# A nanobody against a YCII-related domain

A tryptophan on a short helix was the landmark of this site, lying between another helix and the edge of a β-strand. The target was a YCII-related domain-containing protein from Pseudomonadota, and the binder was a nanobody, numbered sequentially along its chain. All structures and binding outcomes here came from computation, and none was measured.

Target sequence: MLYAVLFTDNLQSASARGRLMPEHLAFLHAHREHIQAAGPLLETSNEQSAGGLWLVEADSADRVLQLVHDDPFWPSGLRESFRILQWRQVFVRDSNGSIA

Starting nanobody: EVQLLESGGGLVQPGGSLRLSCAASGRTSSDIDMGWFRQAPGKGREFVATITSIRGTTYYGDSVKGRFTISRDNSKNTAYLQMNSLRAEDTAVYYCAAISPYYALRGPPSAYEYWGQGTQVTVSS

Modelled complex:
């Protein structure tokens, strides 16, 4: 099952990002069998930070919740919120144009 | 799905105390944000208190600050509302509320997904 996790960040904790980044990246790598992609989001109007997005393959939303809680960015308070959403892909373009 | 079970309502004299409990069950995590709202006859629901899951941060409505205390026991997925120095104006149906376990906010939530059936608190004047 594919999930999207939307994060917003705590602006008062933005300075902690650099200190926690190595542990965060190690966490993402350790869980790469589930976390298919992860990265920051930016406002299109001014490129200011707008939180983050994960794409996660997991057997359940509870597994995704465990991953969110295990990421150093969450217990440290760097993230202000998260929302776990099931993503049902209706259209996916591959390199040869196949559609299911 | 989260299910909320409230208890502890009743009749109390002005100046008295009462403790409400709200047990969360079903598809739960010890990390859900929980709160209390109240509704007096002919009025909308009024925010009373909330406690966040991660840091246990508490937020109170202005009308109850200093008199009410929200707390939680994560091992039981239960939130408590200790109501002291009760007044006639505190008479209302009190509702427990929770947000989705798949959604968390470190500040006070603006929306709640799950609600209890409510418990009546009556302060006789």
């Amino acid at each position: 099952m594919l999930y999207a996790v939307l994060f917003t960040d705590n602006l008062q904790s933005a300075s902690a990002r650099g200190r926690l980044m190595p542990e965060h990246l190690a966490f993402l790598h350790a869980h790469r069998e589930h976390i298919q992609a992860a990265g920051p989001l930016l406002e299109t109007s001014n490129e200011q930070s707008a939180g983050g997005l994960w794409l996660v393959e997991a057997d359940s939303a509870d597994r995704v919740l465990q991953l969110v809680h295990d990421d150093p960015f969450w217990p440290s308070g760097l993230r202000e919120s998260f929302r776990i959403l099931q993503w049902r892909q209706v259209f996916v373009r591959d390199s040869n144009g196949s559609i299911a | 799905e989260v299910q909320l079970l409230e208890s502890g309502g009743g009749l109390v004299q002005p100046g008295g105390s009462l403790r409400l409990s709200c047990a969360a069950s079903g598809r739960t995590s010890s990390d859900i944000d929980m709160g209390w709202f109240r509704q007096a006859p002919g009025k909308g629901r009024e925010f009373v208190a909330t406690i966040t899951s991660i840091r246990g941060t508490t937020y109170y409505g202005d009308s109850v600050k200093g008199r009410f205390t929200i707390s939680r026991d994560n091992s039981k997925n239960t939130a408590y509302l200790q109501m002291n120095s009760l007044r006639a104006e505190d008479t209302a149906v009190y509702y427990c509320a929770a947000i989705s376990p798949y959604y968390a906010l470190r500040g006070p939530p603006s929306a709640y997904e799950y609600w209890g059936q409510g418990t009546q608190v009556t302060v006789s004047s």

Each round mutated the parent, meaning the best design so far, and was compared with it.

## Round 1: Arg27Lys and Ala104Tyr

In CDR1, Arg27 formed a salt bridge with target Asp62. In CDR3, Ala104 lay against target Trp74 and Phe82, sharing a backbone hydrogen bond with the latter. For predicted binding, the pair was very harmful. No reliable pose emerged, so neither mutation could be singled out.

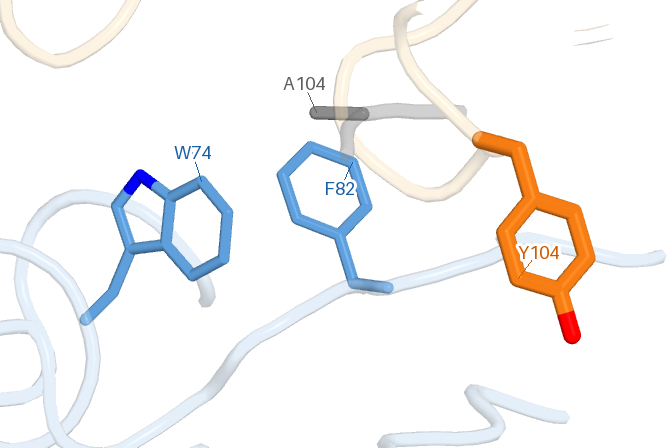
Ala104Tyr overlaid on the parent's pose near target Trp74 and Phe82, with the old side chain gray, the new one orange and target residues blue. Only one of the repeated predictions is pictured each time, with dashes for its possible hydrogen bonds; the text goes by what most predictions agree on, which may be fewer bonds.

## Round 2: Pro101Phe and Tyr102Asp

Pro101 grazed target Leu65 and Phe82. Tyr102 contacted target Ala61, Asp62 and Ile84, hydrogen-bonding to Asp62 and, backbone to backbone, to Ile84. With both mutations, affinity was expected to fall sharply. The pose was uncertain, but trading a ring for a carboxylate beside Asp62 plausibly cost packing and added repulsion.

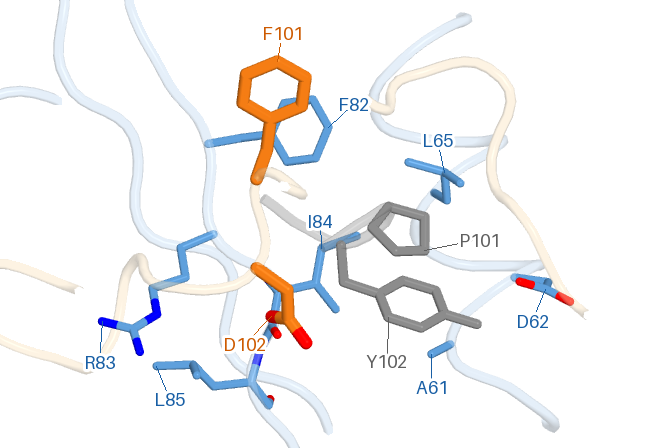
Tyr102Asp and Pro101Phe overlaid on the parent's pose near target Asp62, Leu65 and Ile84.

## Round 3: Gly107Arg

Gly107 had no stable contact with the target. The predicted outcome was a loss of affinity. The variant could not be placed confidently; perhaps the loop needed glycine's conformational freedom.

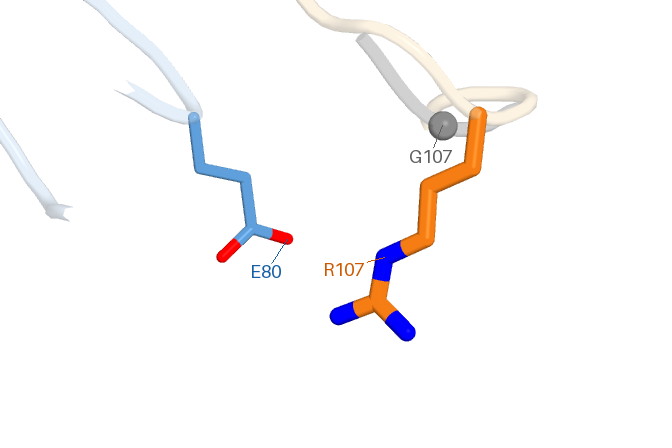
Gly107Arg overlaid on the parent's pose near target Glu80.

## Round 4: Tyr59Trp, Ala104Phe and Pro108Thr

Neither Tyr59 in CDR2 nor Pro108 touched the target consistently, while Ala104 met target Trp74 and Phe82. For modelled binding, the trio was beneficial, and it became the parent.

Trp59 reached target Trp74, Phe104 added target Glu80 and Ser81, and Thr108 made no lasting contact. The pose shifted: binder Ile54 and Arg106 left Trp74, Ile54 moved onto target Leu65 and Gln66, and binder Thr52 met target His69. Broader packing may have helped, though no mutation was isolated.

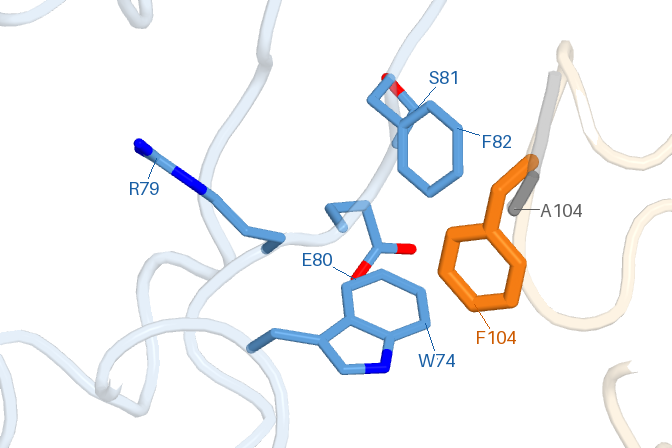
Ala104Phe beside target Trp74, Glu80, Ser81 and Phe82.

## Round 5: Phe104Tyr

Phe104 rested against target Trp74, Glu80, Ser81 and Phe82. With tyrosine there, affinity was expected to fall. The backbone bond to Phe82 survived, but the Ser81 contact went. The added hydroxyl found no hydrogen-bond partner on the target and may have been costly to bury.

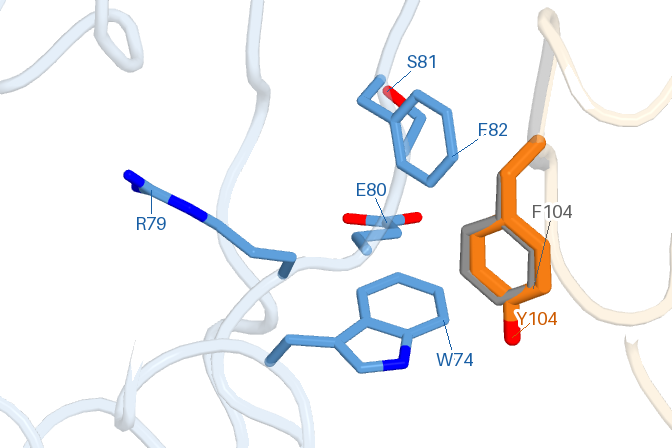
Phe104Tyr beside target Trp74, Ser81 and Phe82.

## Round 6: Leu105Ala

Leu105 only brushed target Glu80 and Ser81. The prediction was a gain of affinity, and the mutation was kept. Alanine touched them just as lightly, but binder Trp59 gained target Pro75 and binder Arg106 gained target Gly77. Removing bulk may have let these neighbors settle closer.

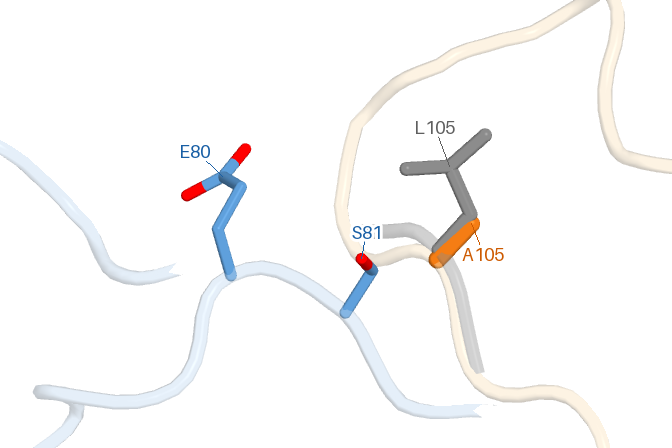
Leu105Ala beside target Glu80 and Ser81.

## Round 7: Tyr103Asp and Phe104Ala

Tyr103 leaned on target Arg83, and Phe104 spanned target Trp74 and Glu80 through Phe82. For computed binding, the pair was beneficial, and both were carried forward.

Asp103 still contacted Arg83, without a salt bridge, and Ala104 kept Trp74 and Phe82. Binder Trp59 gained a hydrogen bond to the backbone of target Pro75. Binder Thr57 traded its bond to Trp74 for packing on Pro75, and binder Arg106 left target Gly77 and bonded to target Asn10. Smaller side chains perhaps allowed this rearrangement, but their contributions were not separated.

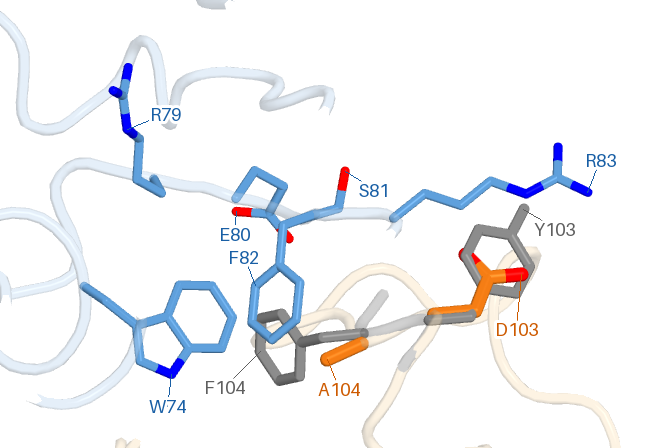
Phe104Ala and Tyr103Asp beside target Trp74, Phe82 and Arg83.

## Round 8: Asp103Glu

Asp103 lay against target Arg83. With glutamate there, affinity was expected to drop steeply. Glu103 formed a salt bridge with Arg83, but binder Trp59 lost its bond to target Pro75, and binder Arg106 lost its bond to target Asn10 and salt bridge with target Glu80. The new ion pair may have pulled the loop out of position.

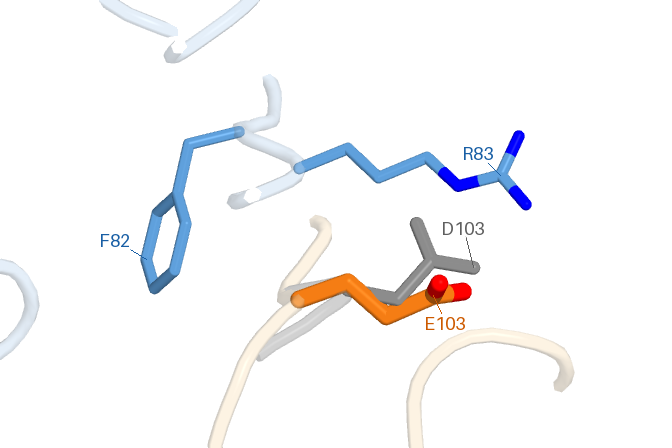
Asp103Glu beside target Phe82 and Arg83.

## Round 9: Pro101Arg, Tyr102Leu and Ala104Gly

Pro101 skimmed target Leu65 and Phe82, Tyr102 covered target Ala61, Asp62 and Leu65, and Ala104 met target Trp74 and Phe82. The predicted outcome was a large loss of affinity.

Binder Arg101 and Asp103 formed salt bridges with target Asp62 and Arg83, respectively. However, Leu102 lost Asp62, and Gly104 kept only its backbone bond. Lost packing and a floppier loop possibly outweighed the ion pairs.

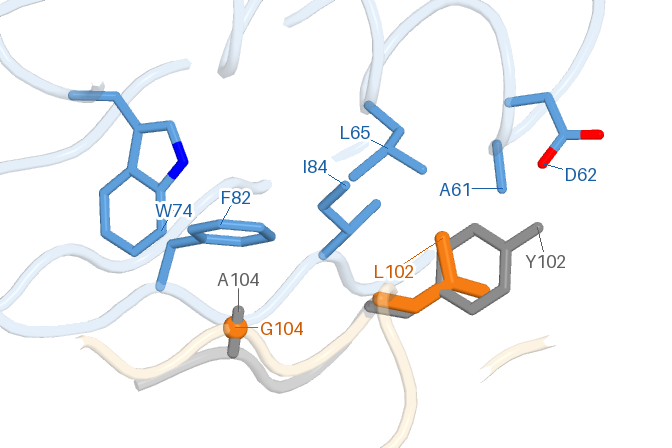
Tyr102Leu and Ala104Gly beside target Asp62, Leu65, Trp74 and Phe82.

## Round 10: Arg55Trp, Trp59Phe and Thr108His

Arg55 lay on target His69 and paired with target Asp70. Trp59 covered target Trp74, Pro75 and Gly77, and Thr108 by now hydrogen-bonded to target Glu80. For predicted binding, the set was severely harmful. No dependable pose resulted, though losing arginine's charge and tryptophan's ring NH could both have mattered.

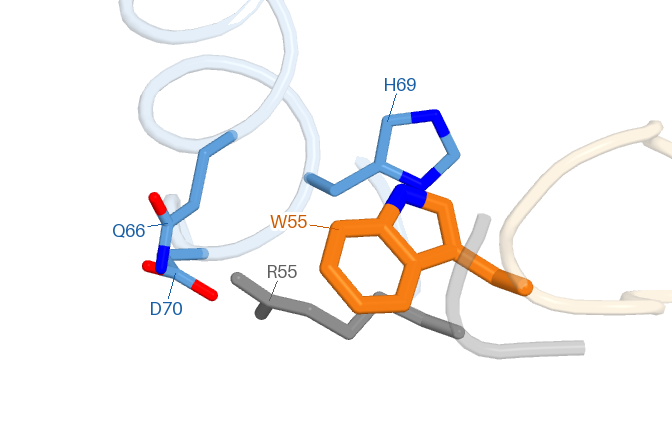
Arg55Trp beside target Gln66, His69 and Asp70.

## Round 11: Ile54Pro, Arg55Lys and Gly107His

Ile54 contacted target Leu65, Gln66 and His69, Arg55 paired with target Asp70, and the Gly107 backbone now bonded to target Glu80. With these mutations, affinity was expected to fall greatly. The pose was unresolved; adding proline and removing glycine may have strained both loops.

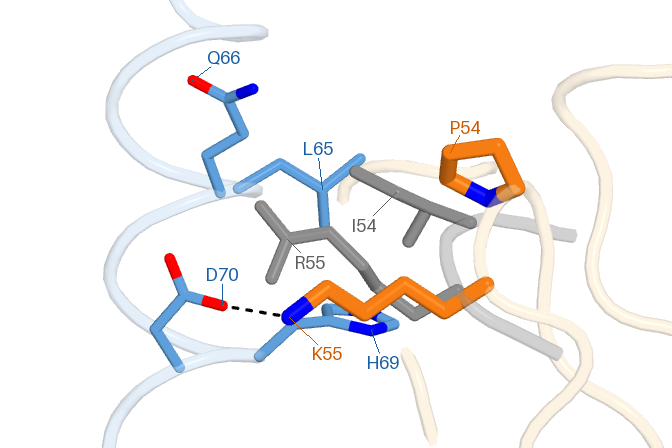
Arg55Lys and Ile54Pro beside target Leu65, Gln66, His69 and Asp70.

## Round 12: Arg55Lys and Ala105Thr

Arg55 engaged target His69 and Asp70, while Ala105 lightly touched target Trp74, Glu80 and Ser81. The prediction was a major loss of affinity.

Lys55 kept both contacts, Thr105 bonded to the Glu80 backbone, and binder Asp103 paired with target Arg83. Yet binder Trp59, Arg106 and Thr108 lost hydrogen bonds to target Pro75, Asn10 and Glu80, respectively. Crowding at 105 would fit round 6, though lysine could not be cleared.

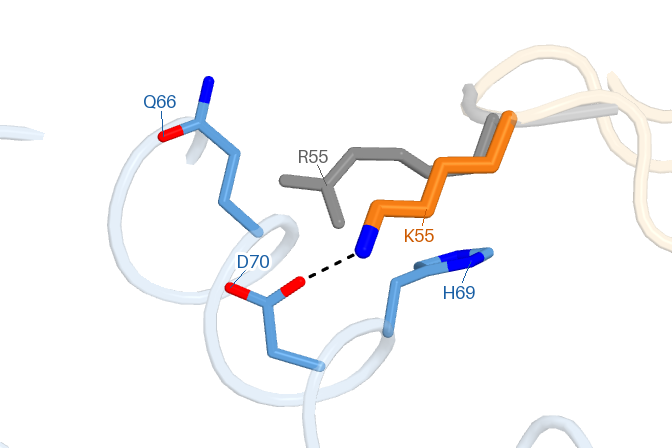
Arg55Lys beside target His69 and Asp70.

## Round 13: Gly107Trp

Gly107 bonded to target Glu80 through its backbone. For modelled binding, tryptophan was very harmful. It contacted target Asn10 and Glu80, but binder Arg106 lost its side-chain hold on both and bonded to the backbone of target Arg79. The ring apparently displaced the arginine, and an Asp103 salt bridge to target Arg83 did not compensate.

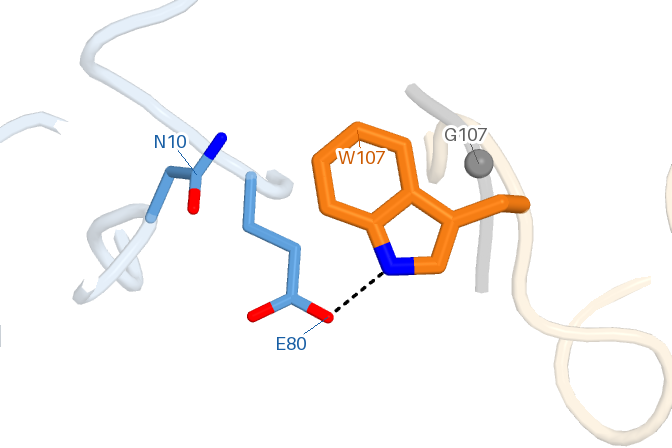
Gly107Trp beside target Asn10 and Glu80.

## Round 14: Trp59Ser, Arg106Asn and Gly107Asn

Trp59 covered target Trp74, Pro75 and Gly77, Arg106 held target Asn10 and Glu80, and Gly107 also bonded to Glu80. With all three replaced, affinity was expected to drop sharply. No trustworthy pose was found, plausibly because an aromatic surface and a salt bridge were removed together.

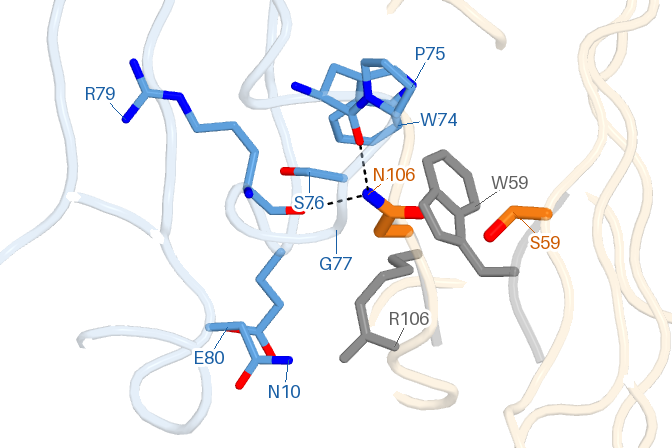
Arg106Asn and Trp59Ser near target Asn10, Trp74, Pro75 and Glu80.

## Round 15: Trp59Tyr, Asp103Tyr and Gly107Ser

Trp59 packed around target Pro75 and bonded to its backbone, Asp103 touched target Arg83, and Gly107 bonded to target Glu80. The computed outcome was a large loss of affinity.

Tyr103 kept Arg83 and Ser107 bonded to Glu80, but Tyr59 made only a hydrogen bond to target Trp74. Binder Arg106 swung toward Trp74, giving up its Glu80 salt bridge and its bond to target Asn10. Both changes probably contributed.

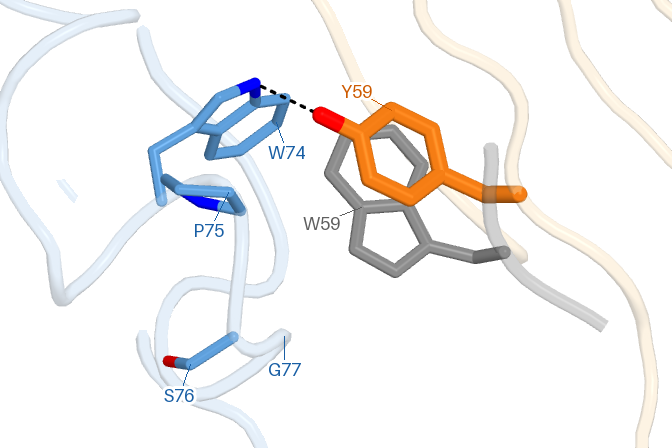
Trp59Tyr beside target Trp74, Pro75 and Gly77.

## Round 16: Ile54Val and Trp59Tyr

Ile54 lay along target Leu65, Gln66 and His69, and Trp59 over target Trp74, Pro75 and Gly77. For predicted binding, the pair was strongly harmful.

Val54 lost Gln66, and Tyr59 had no stable contact. Binder Asp103 paired with target Arg83, while binder Arg106 again moved to Trp74, losing its Asn10 bond and Glu80 salt bridge. This repeat suggested that Trp59 helped keep the arginine in place.

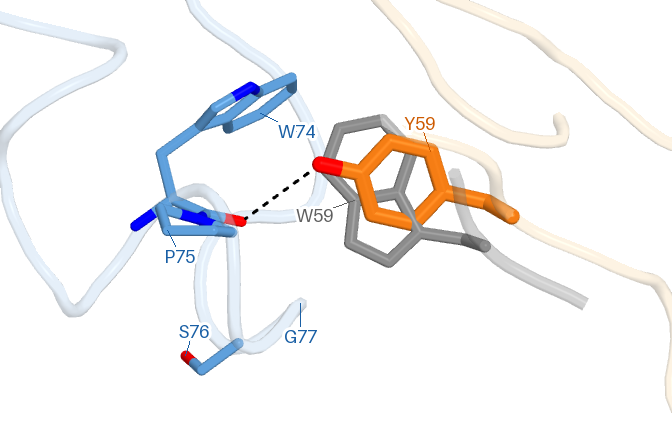
Trp59Tyr near target Trp74, Pro75, Ser76 and Gly77.

## The resulting design: Tyr59Trp, Tyr103Asp, Leu105Ala and Pro108Thr

The round 7 design was the best overall, with a confidently modelled interface and far better predicted binding than the start.

Final nanobody: EVQLLESGGGLVQPGGSLRLSCAASGRTSSDIDMGWFRQAPGKGREFVATITSIRGTTWYGDSVKGRFTISRDNSKNTAYLQMNSLRAEDTAVYYCAAISPYDAARGTPSAYEYWGQGTQVTVSS

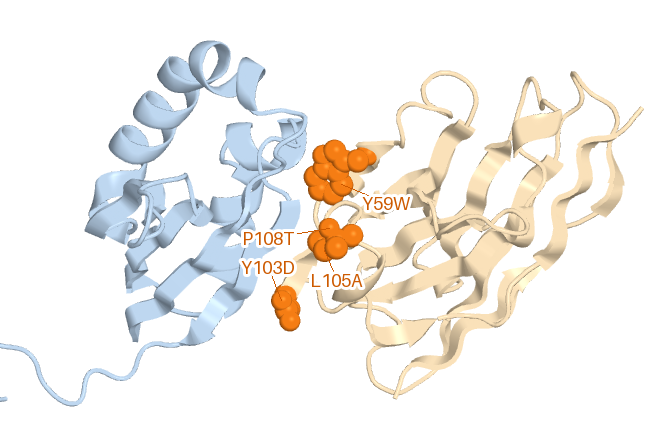
The final complex, target pale blue and binder pale orange, with side chains that differ from the start as orange spheres.

## What the target wanted

The predictions favored CDR3 backbone bonds to the target's strands, from binder positions 102, 104 and 106 to Ile84, Phe82 and Glu80. Around these, they favored tyrosine at 102 beside target Asp62, short side chains at 103 through 105, and arginine at 106 reaching target Asn10 and Glu80, with Gly107 and Thr108 also bonding to Glu80. In CDR2, they favored tryptophan at 59 over target Trp74 and Pro75, hydrophobic Ile54 against the Leu65 helix, and positively charged Arg55 by target Asp70. Several of these preferences rested only on combined mutations.

The predictions argued against any tested replacement of Gly107 or Trp59, bulk at 105, and tyrosine at 104. They also discouraged chasing a salt bridge to target Arg83: every variant that gained one scored far below its parent, usually while losing bonds elsewhere.